Fitting a minibinder to an MmcQ/YjbR family protein

A site that mixes aromatic rings, charged side chains and exposed loop backbone poses a chemical problem: a binder must cover the greasy surfaces without stranding polar groups away from water. The target here, an MmcQ/YjbR family DNA-binding protein from Dubosiella newyorkensis, offers such a site. All structures and outcomes below come from computation, not measurement.

Target sequence: MVLDYIKAKYDVEPEFLWEKFPDYCIFRHRNNEKWFGLLMEILASKLKIQSKEPIQVIDLHIPKEGADDLLQEKGIYPGWHMNKKTWISLVLDGTLTDETIQKLIEESYQATLS

Starting minibinder, 73 residues: MLTEAEIRRFLRRIARKMGFSDESARAVIREIFENFGIEDFMTDPEEALLIAIAFMAQRGGKNPKDYEDEVDQ

Modelled complex:
């Protein structure tokens, strides 16, 4: 779903960079090599969710001023493994609509251009 | 638990192994601290450092997988 959207919209392939985490992948711009997405499977408890289930999470870049409003949304959390002032984590379990996820991916893509 | 100084020293050592010049190492390490969570380096260092090292390897034209063992200290 996320992989297909990013490939179709931006012509960006996922990159799988780790043997220790074979399902983790990143998305980066070809021209400047900046990451605009990091897809992971983590225990929900890592985001302080009361669950021991593994969940899919995508980390996305946001403007520094936008984080507080977004963090009020169910399914949006401070960026796991990222700078929490400029990155958020989106839970990909159906809590967020596809439209919301795609909008935030677009914002991350645009914020990391150049 | 790692300190910021220990994290910087580790990243400089890895950058040197990847062939970065001193100037390029400073630049990529600055970008790492701008994008990655220093809190996570302190509380979950293995995974957080592996992610930062992969970012560094890409900037240096290296295969990130070749450097995963550097975190197993």
């Amino acid at each position: 779903m996320v992989l297909d959207y990013i490939k179709a919209k931006y012509d960006v392939e996922p990159e799988f960079l780790w043997e220790k985490f074979p399902d983790y992948c990143i998305f980066r711009h070809r021209n400047n090599e900046k990451w605009f997405g990091l897809l992971m499977e983590i225990l929900a408890s890592k985001l302080k969710i009361q669950s021991k289930e593994p969940i899919q999470v995508i980390d996305l870049h946001i403007p520094k001023e936008g984080a507080d409003d977004l963090l009020q949304e169910k399914g949006i959390y401070p960026g796991w493994h990222m700078n929490k002032k400029t990155w958020i984590s989106l839970v990909l379990d159906g809590t967020l609509t596809d439209e919301t996820i795609q909008k935030l991916i677009e914002e991350s893509y645009q914020a990391t251009l150049s | 638990m790692l300190t910021e100084a220990e994290i910087r020293r580790f990243l400089r050592r890895i950058a040197r192994k990847m062939g970065f010049s001193d100037e390029s190492a400073r630049a990529v390490i600055r970008e790492i601290f701008e994008n990655f969570g220093i809190e996570d380096f302190m509380t979950d260092p293995e995974e957080a450092l592996l992610i930062a090292i992969a970012f560094m390897a890409q900037r240096g034209g290296k295969n990130p997988k070749d450097y995963e063992d550097e975190v197993d200290q």

Each variant is built on the best design so far, called the baseline, and compared with it. Swapped residues belong to the binder, and the partners they touch belong to the target.

The first swap is Ala54→Glu, in the binder's fourth helix, where alanine rests against target Leu17 and Trp18. The predicted effect is strongly negative. Glutamate keeps those neighbors, but binder Ile51 loses target Leu38 and binder Phe55 loses target Trp35. A longer, charged side chain probably disrupts this snug, nonpolar patch.

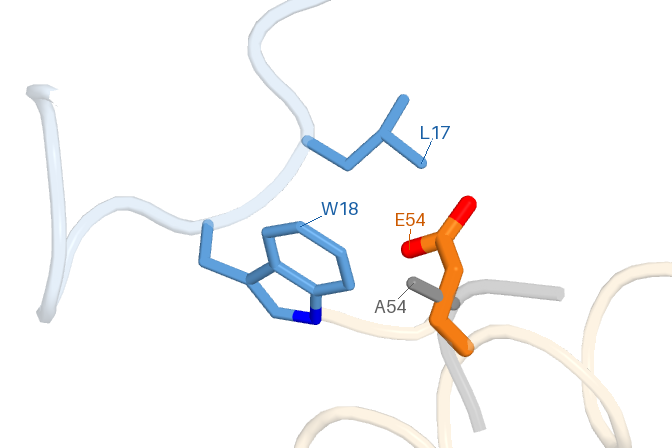
Ala54→Glu, with the old side chain in gray, the new one in orange, and target Leu17 and Trp18 in blue. Throughout, dashed lines are the polar contacts of just the one model drawn; the discussion ignores those that don't recur across predictions.

The next variant combines Asn35→Ser, Asp40→Glu and Gln58→Phe. Asn35 pairs backbones with target Asn83; Asp40 touches Trp80, bonds to the His81 backbone and forms a salt bridge with Lys84; Gln58 hydrogen-bonds to Glu15 and Trp35. Predicted binding is much weaker. Ser35 only grazes Asn83, Glu40 keeps the salt bridge without the backbone bond, and Phe58 lies against Leu17, Ile26, Arg28 and Trp35. Lost hydrogen bonds may be responsible, though no swap can be singled out.

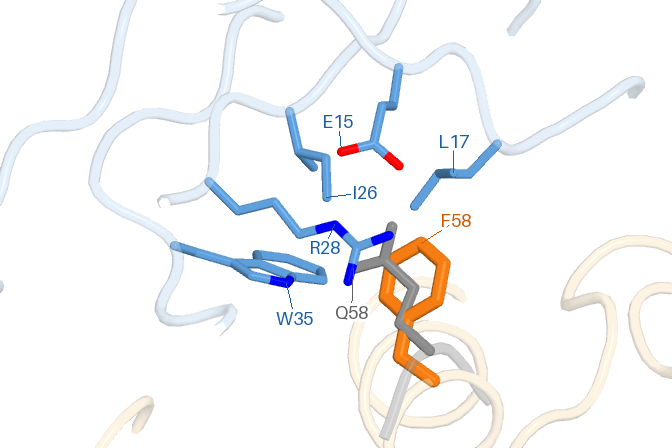
Gln58→Phe among target Glu15, Leu17, Ile26, Arg28 and Trp35.

Glu47→Trp, Gln58→Trp and Lys65→Ser come together. Glu47 hydrogen-bonds to target Tyr24 and His81, Gln58 to Glu15 and Trp35, and Lys65 lies along Leu17, Trp18 and Glu19. The set is predicted to be severely damaging. No reliable bound arrangement emerges, so crowding by the tryptophans is only a guess.

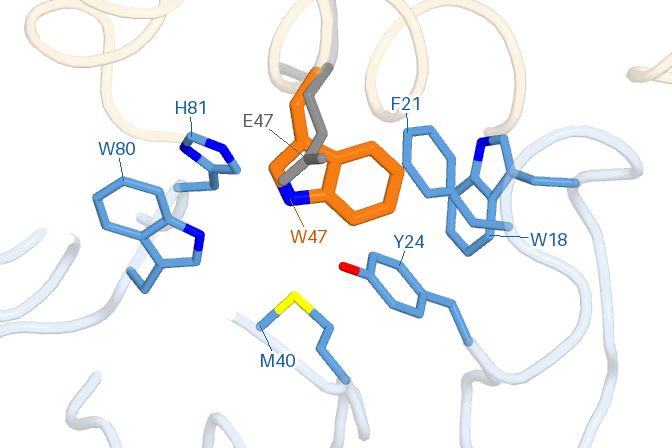
Glu47→Trp near target Phe21, Tyr24 and His81.

Another variant joins Glu34→Asp, Ile51→Ser and Glu68→Leu. The Glu34 backbone bonds to target Asn83, Ile51 nestles among Trp18, Trp35, Leu38 and His81, and Glu68 bonds to the backbone of Glu19 and Lys20. This is computed to be highly unfavorable, and the binder's placement becomes uncertain. Removing both nonpolar packing and a polar anchor could explain it.

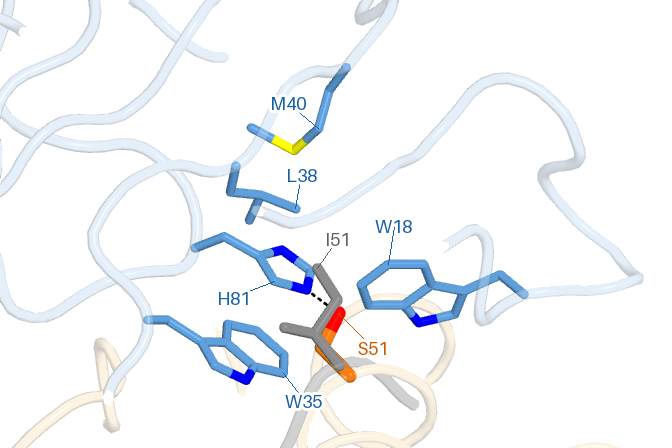
Ile51→Ser amid target Trp18, Trp35, Leu38, Met40 and His81.

Asp44→Asn neutralizes a binder loop residue that pairs with target Lys46 and touches His81. The swap is predicted to be tolerated, without gain, so the baseline stays. Asparagine loses the salt bridge and just brushes Trp80 and His81, suggesting that this charge pair contributes little.

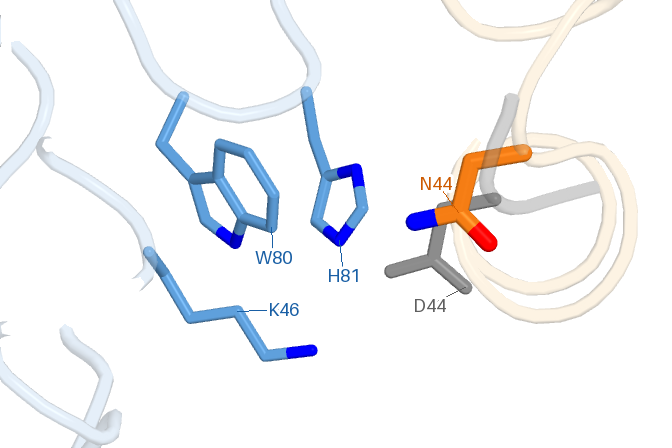
Asp44→Asn beside target Lys46, Trp80 and His81.

Leu50→Ala trims a residue that leans on target Phe21 and bonds through its backbone to Trp18. Predicted binding is about the same, and the swap is not kept. Alanine retains the backbone bond and gives up Phe21, a contact that appears dispensable.

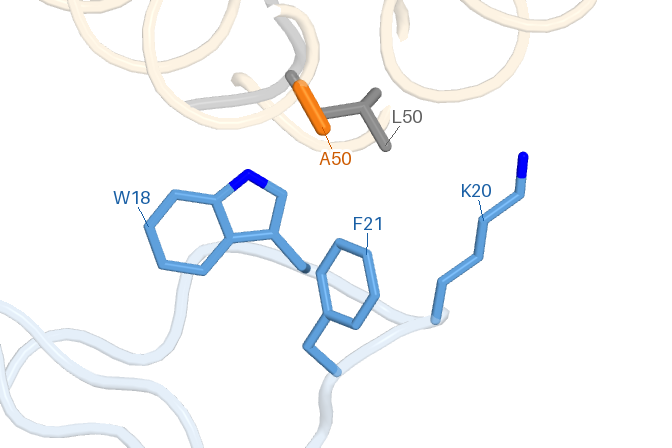
Leu50→Ala with target Trp18, Lys20 and Phe21.

Leu50→Ala returns alongside Ile51→Phe and Lys65→Ala. The original residues touch, respectively, target Phe21, the pocket around Trp35, and the loop from Leu17 to Glu19. The predicted effect is neutral, leaving the baseline in place. Phe51 reaches Tyr24 and Met40 but leaves Trp35, while both alanines shed packing. Gains may offset losses, or each swap may matter little.

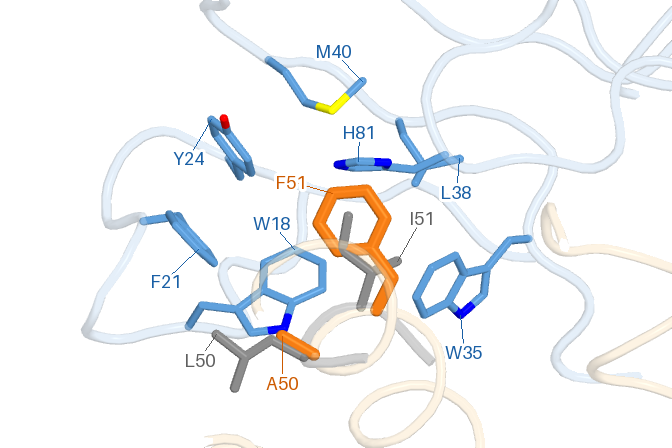
Ile51→Phe and Leu50→Ala with target Trp18, Phe21, Tyr24, Trp35, Leu38, Met40 and His81.

Ala54→Trp puts an aromatic ring system where a methyl group meets target Leu17 and Trp18. Predicted binding is far weaker. Tryptophan additionally reaches Arg28 and Trp35, but binder Phe36 and Phe55 lose target Trp35, and binder Ile51 loses target Leu38. The added bulk seems to win contacts at its neighbors' expense.

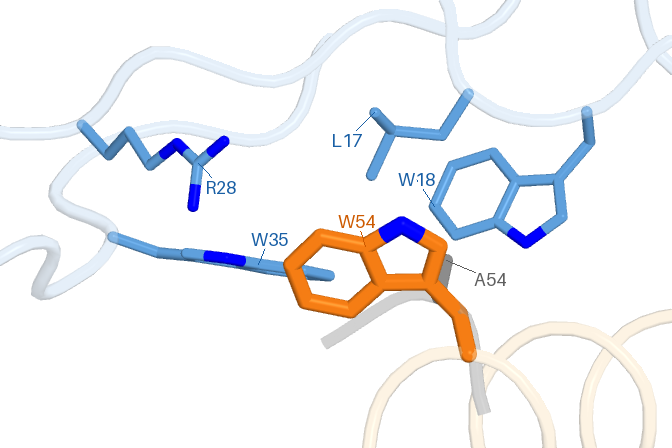
Ala54→Trp against target Leu17, Trp18, Arg28 and Trp35.

Leu50→Lys places a charge at the position touching target Phe21 and Trp18. The predicted effect is positive, and this variant becomes the baseline. Lysine preserves both contacts, plausibly laying its hydrocarbon stem on Phe21 while its tip stays in water. Binder Asp72 loses its salt bridge to target Lys20, however, and the contacts do not explain the gain.

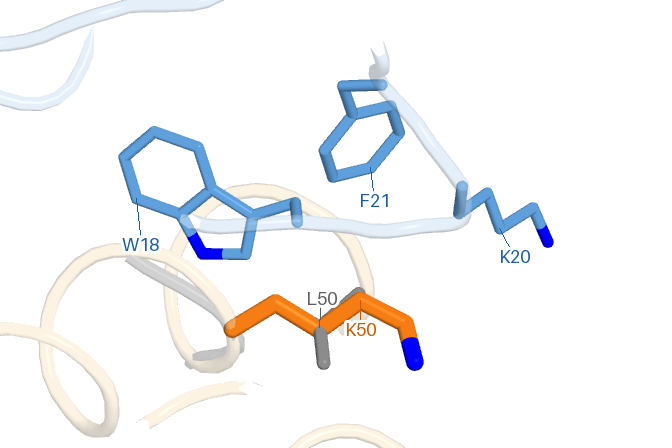
Leu50→Lys beside target Trp18, Lys20 and Phe21.

In the binder's fifth helix, Glu68→Arg reverses the charge of a residue that touches target Trp18 and bonds to the backbone of Glu19 and Lys20. The swap is computed to be strongly unfavorable. Arginine gains a salt bridge with Glu19 but forfeits the backbone bonds and Trp18. The loop's backbone amides probably need an acceptor, which arginine's side chain cannot supply.

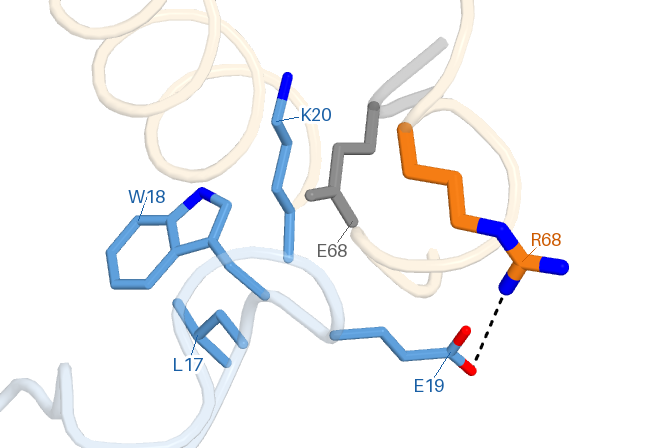
Glu68→Arg along target Leu17, Trp18, Glu19 and Lys20.

Pro45→Asn alters the start of the fourth helix, where proline has no lasting target contact. Predicted binding is essentially unchanged, and proline stays. Asparagine finds no steady partner either, which may be why it matters little.

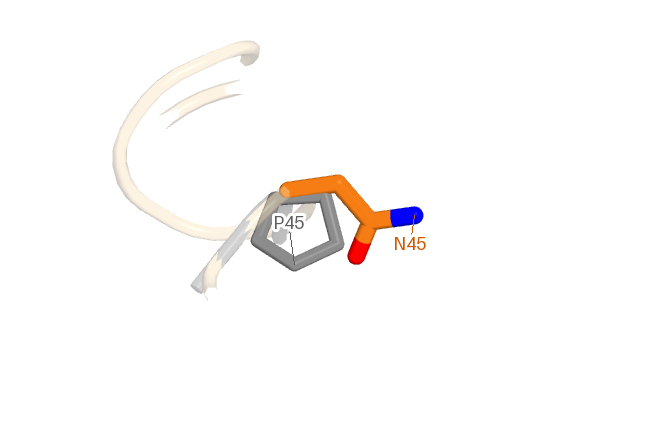
Pro45→Asn, with no target residue close enough to draw.

Ala54→Gln brings a neutral amide to the spot against target Leu17 and Trp18. It is predicted to be very damaging, and the complex cannot be modelled with confidence. Since acidic, aromatic and neutral polar replacements all fare badly, size is the likeliest common cause.

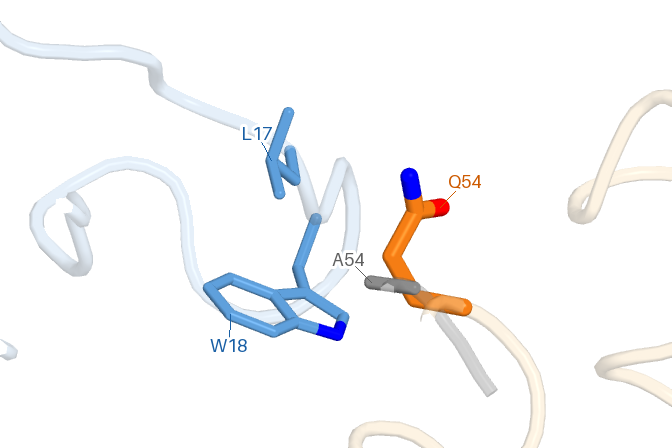
Ala54→Gln next to target Leu17 and Trp18.

Asn35→Gln, Ile38→Val and Gln58→Leu are tried together. In this baseline, Asn35 hydrogen-bonds to target Asn83 and Trp87, Ile38 has no regular partner, and Gln58 touches Arg28 and bonds to Glu15 and Trp35. The combination is predicted to be advantageous, and all three swaps join Lys50 in the baseline. Gln35 keeps the Asn83 backbone pairing and rests on Trp87, Val38 stays unengaged, and Leu58 meets Arg28 and Trp35. Better packing may outweigh the lost hydrogen bonds, but the credit cannot be divided.

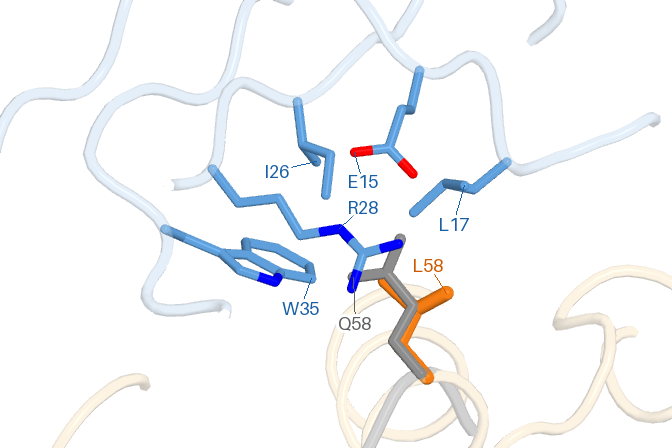
Gln58→Leu among target Glu15, Leu17, Ile26, Arg28 and Trp35.

Ala27→Glu changes a second-helix position with no persistent target contact. Predicted binding is stronger, so the swap is carried forward. Glutamate also lacks a steady partner, although binder Asp40 gains a hydrogen bond to target His81. The benefit may be indirect, and the contacts leave its cause open.

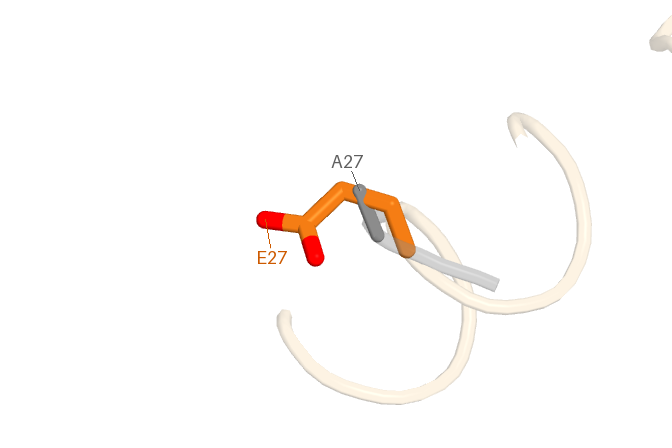
Ala27→Glu, with no target residue near enough to show.

Leu58→Asp puts an acid where leucine lies against target Arg28. The predicted effect is negative. Aspartate forms a salt bridge with Arg28 but also sits near target Glu33. Repulsion and lost nonpolar packing probably cost more than the new pair returns.

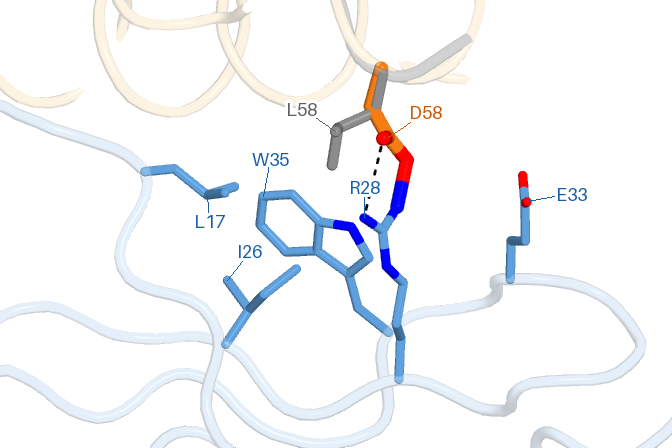
Leu58→Asp near target Arg28, Glu33 and Trp35.

Glu47→Ile, Ala48→Gln and Glu68→Asp make up another variant. Glu47 bonds to target Tyr24 and His81, Ala48 touches His81, and Glu68 holds the backbone of Glu19 and Lys20. The result is computed to be very unfavorable, with no trustworthy bound structure. Disturbing both glutamate anchors is a plausible cause, though crowding at position 48 could contribute.

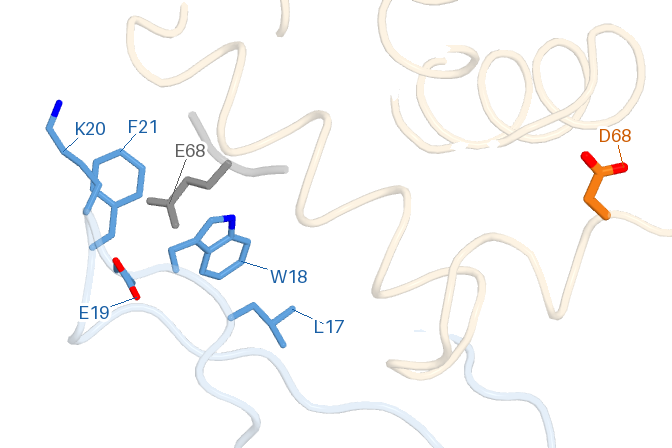
Glu68→Asp, laid onto the earlier design's pose, beside target Leu17 through Phe21.

Glu68→Arg is tried on the updated baseline, where glutamate still touches target Trp18 and bonds to the Glu19 and Lys20 backbone. Predicted binding is weaker. Arginine again trades those contacts for a salt bridge with Glu19, supporting the idea that the backbone bonds are worth more.

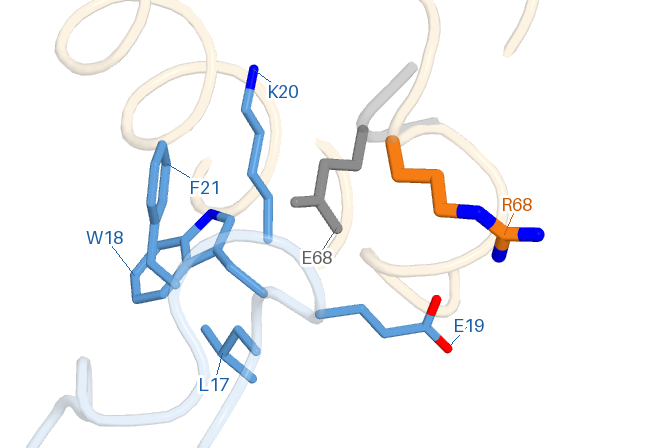
Glu68→Arg with target Leu17, Trp18, Glu19, Lys20 and Phe21.

The best design carries Ala27→Glu, Asn35→Gln, Ile38→Val, Leu50→Lys and Gln58→Leu. Its predicted binding is much stronger than the starting design's, and its interface is modelled with confidence.

Final sequence: MLTEAEIRRFLRRIARKMGFSDESAREVIREIFEQFGVEDFMTDPEEALKIAIAFMALRGGKNPKDYEDEVDQ

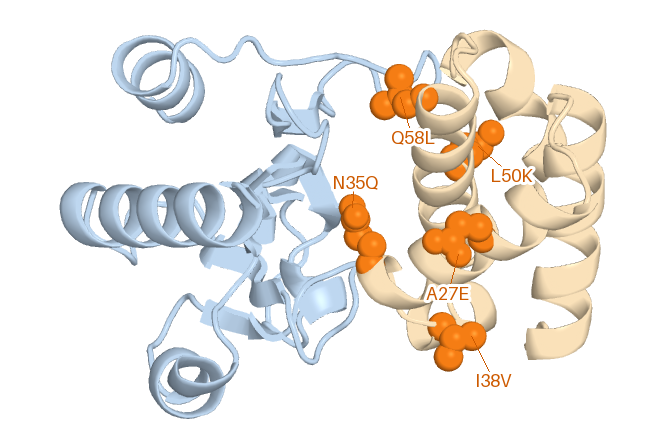
The final complex, with the target in pale blue, the binder in pale orange, and side chains that differ from the start as orange spheres.

Against this target, the predictions favor a close-fitting nonpolar center: binder Phe36, Ile51 and Phe55 around target Trp35, and a small Ala54 against target Leu17 and Trp18. Position 51 also accepts phenylalanine, at least in combination. Around that center, the favored designs keep polar anchors, with binder Glu47 bonding to target Tyr24 and His81, binder Asp40 to target His81 and Lys84, and the backbone at binder position 35 to target Asn83. Binder Glu68, holding the target's Glu19 and Lys20 backbone, is the only one of these anchors tested alone.

At the edges, the predictions prefer binder Lys50 and Glu27, along with Gln35, Val38 and Leu58 as a group, while positions 44 and 45 tolerate asparagine. They argue against enlarging Ala54, placing an acid at position 58, or giving up Glu68's backbone hydrogen bonds for a salt bridge.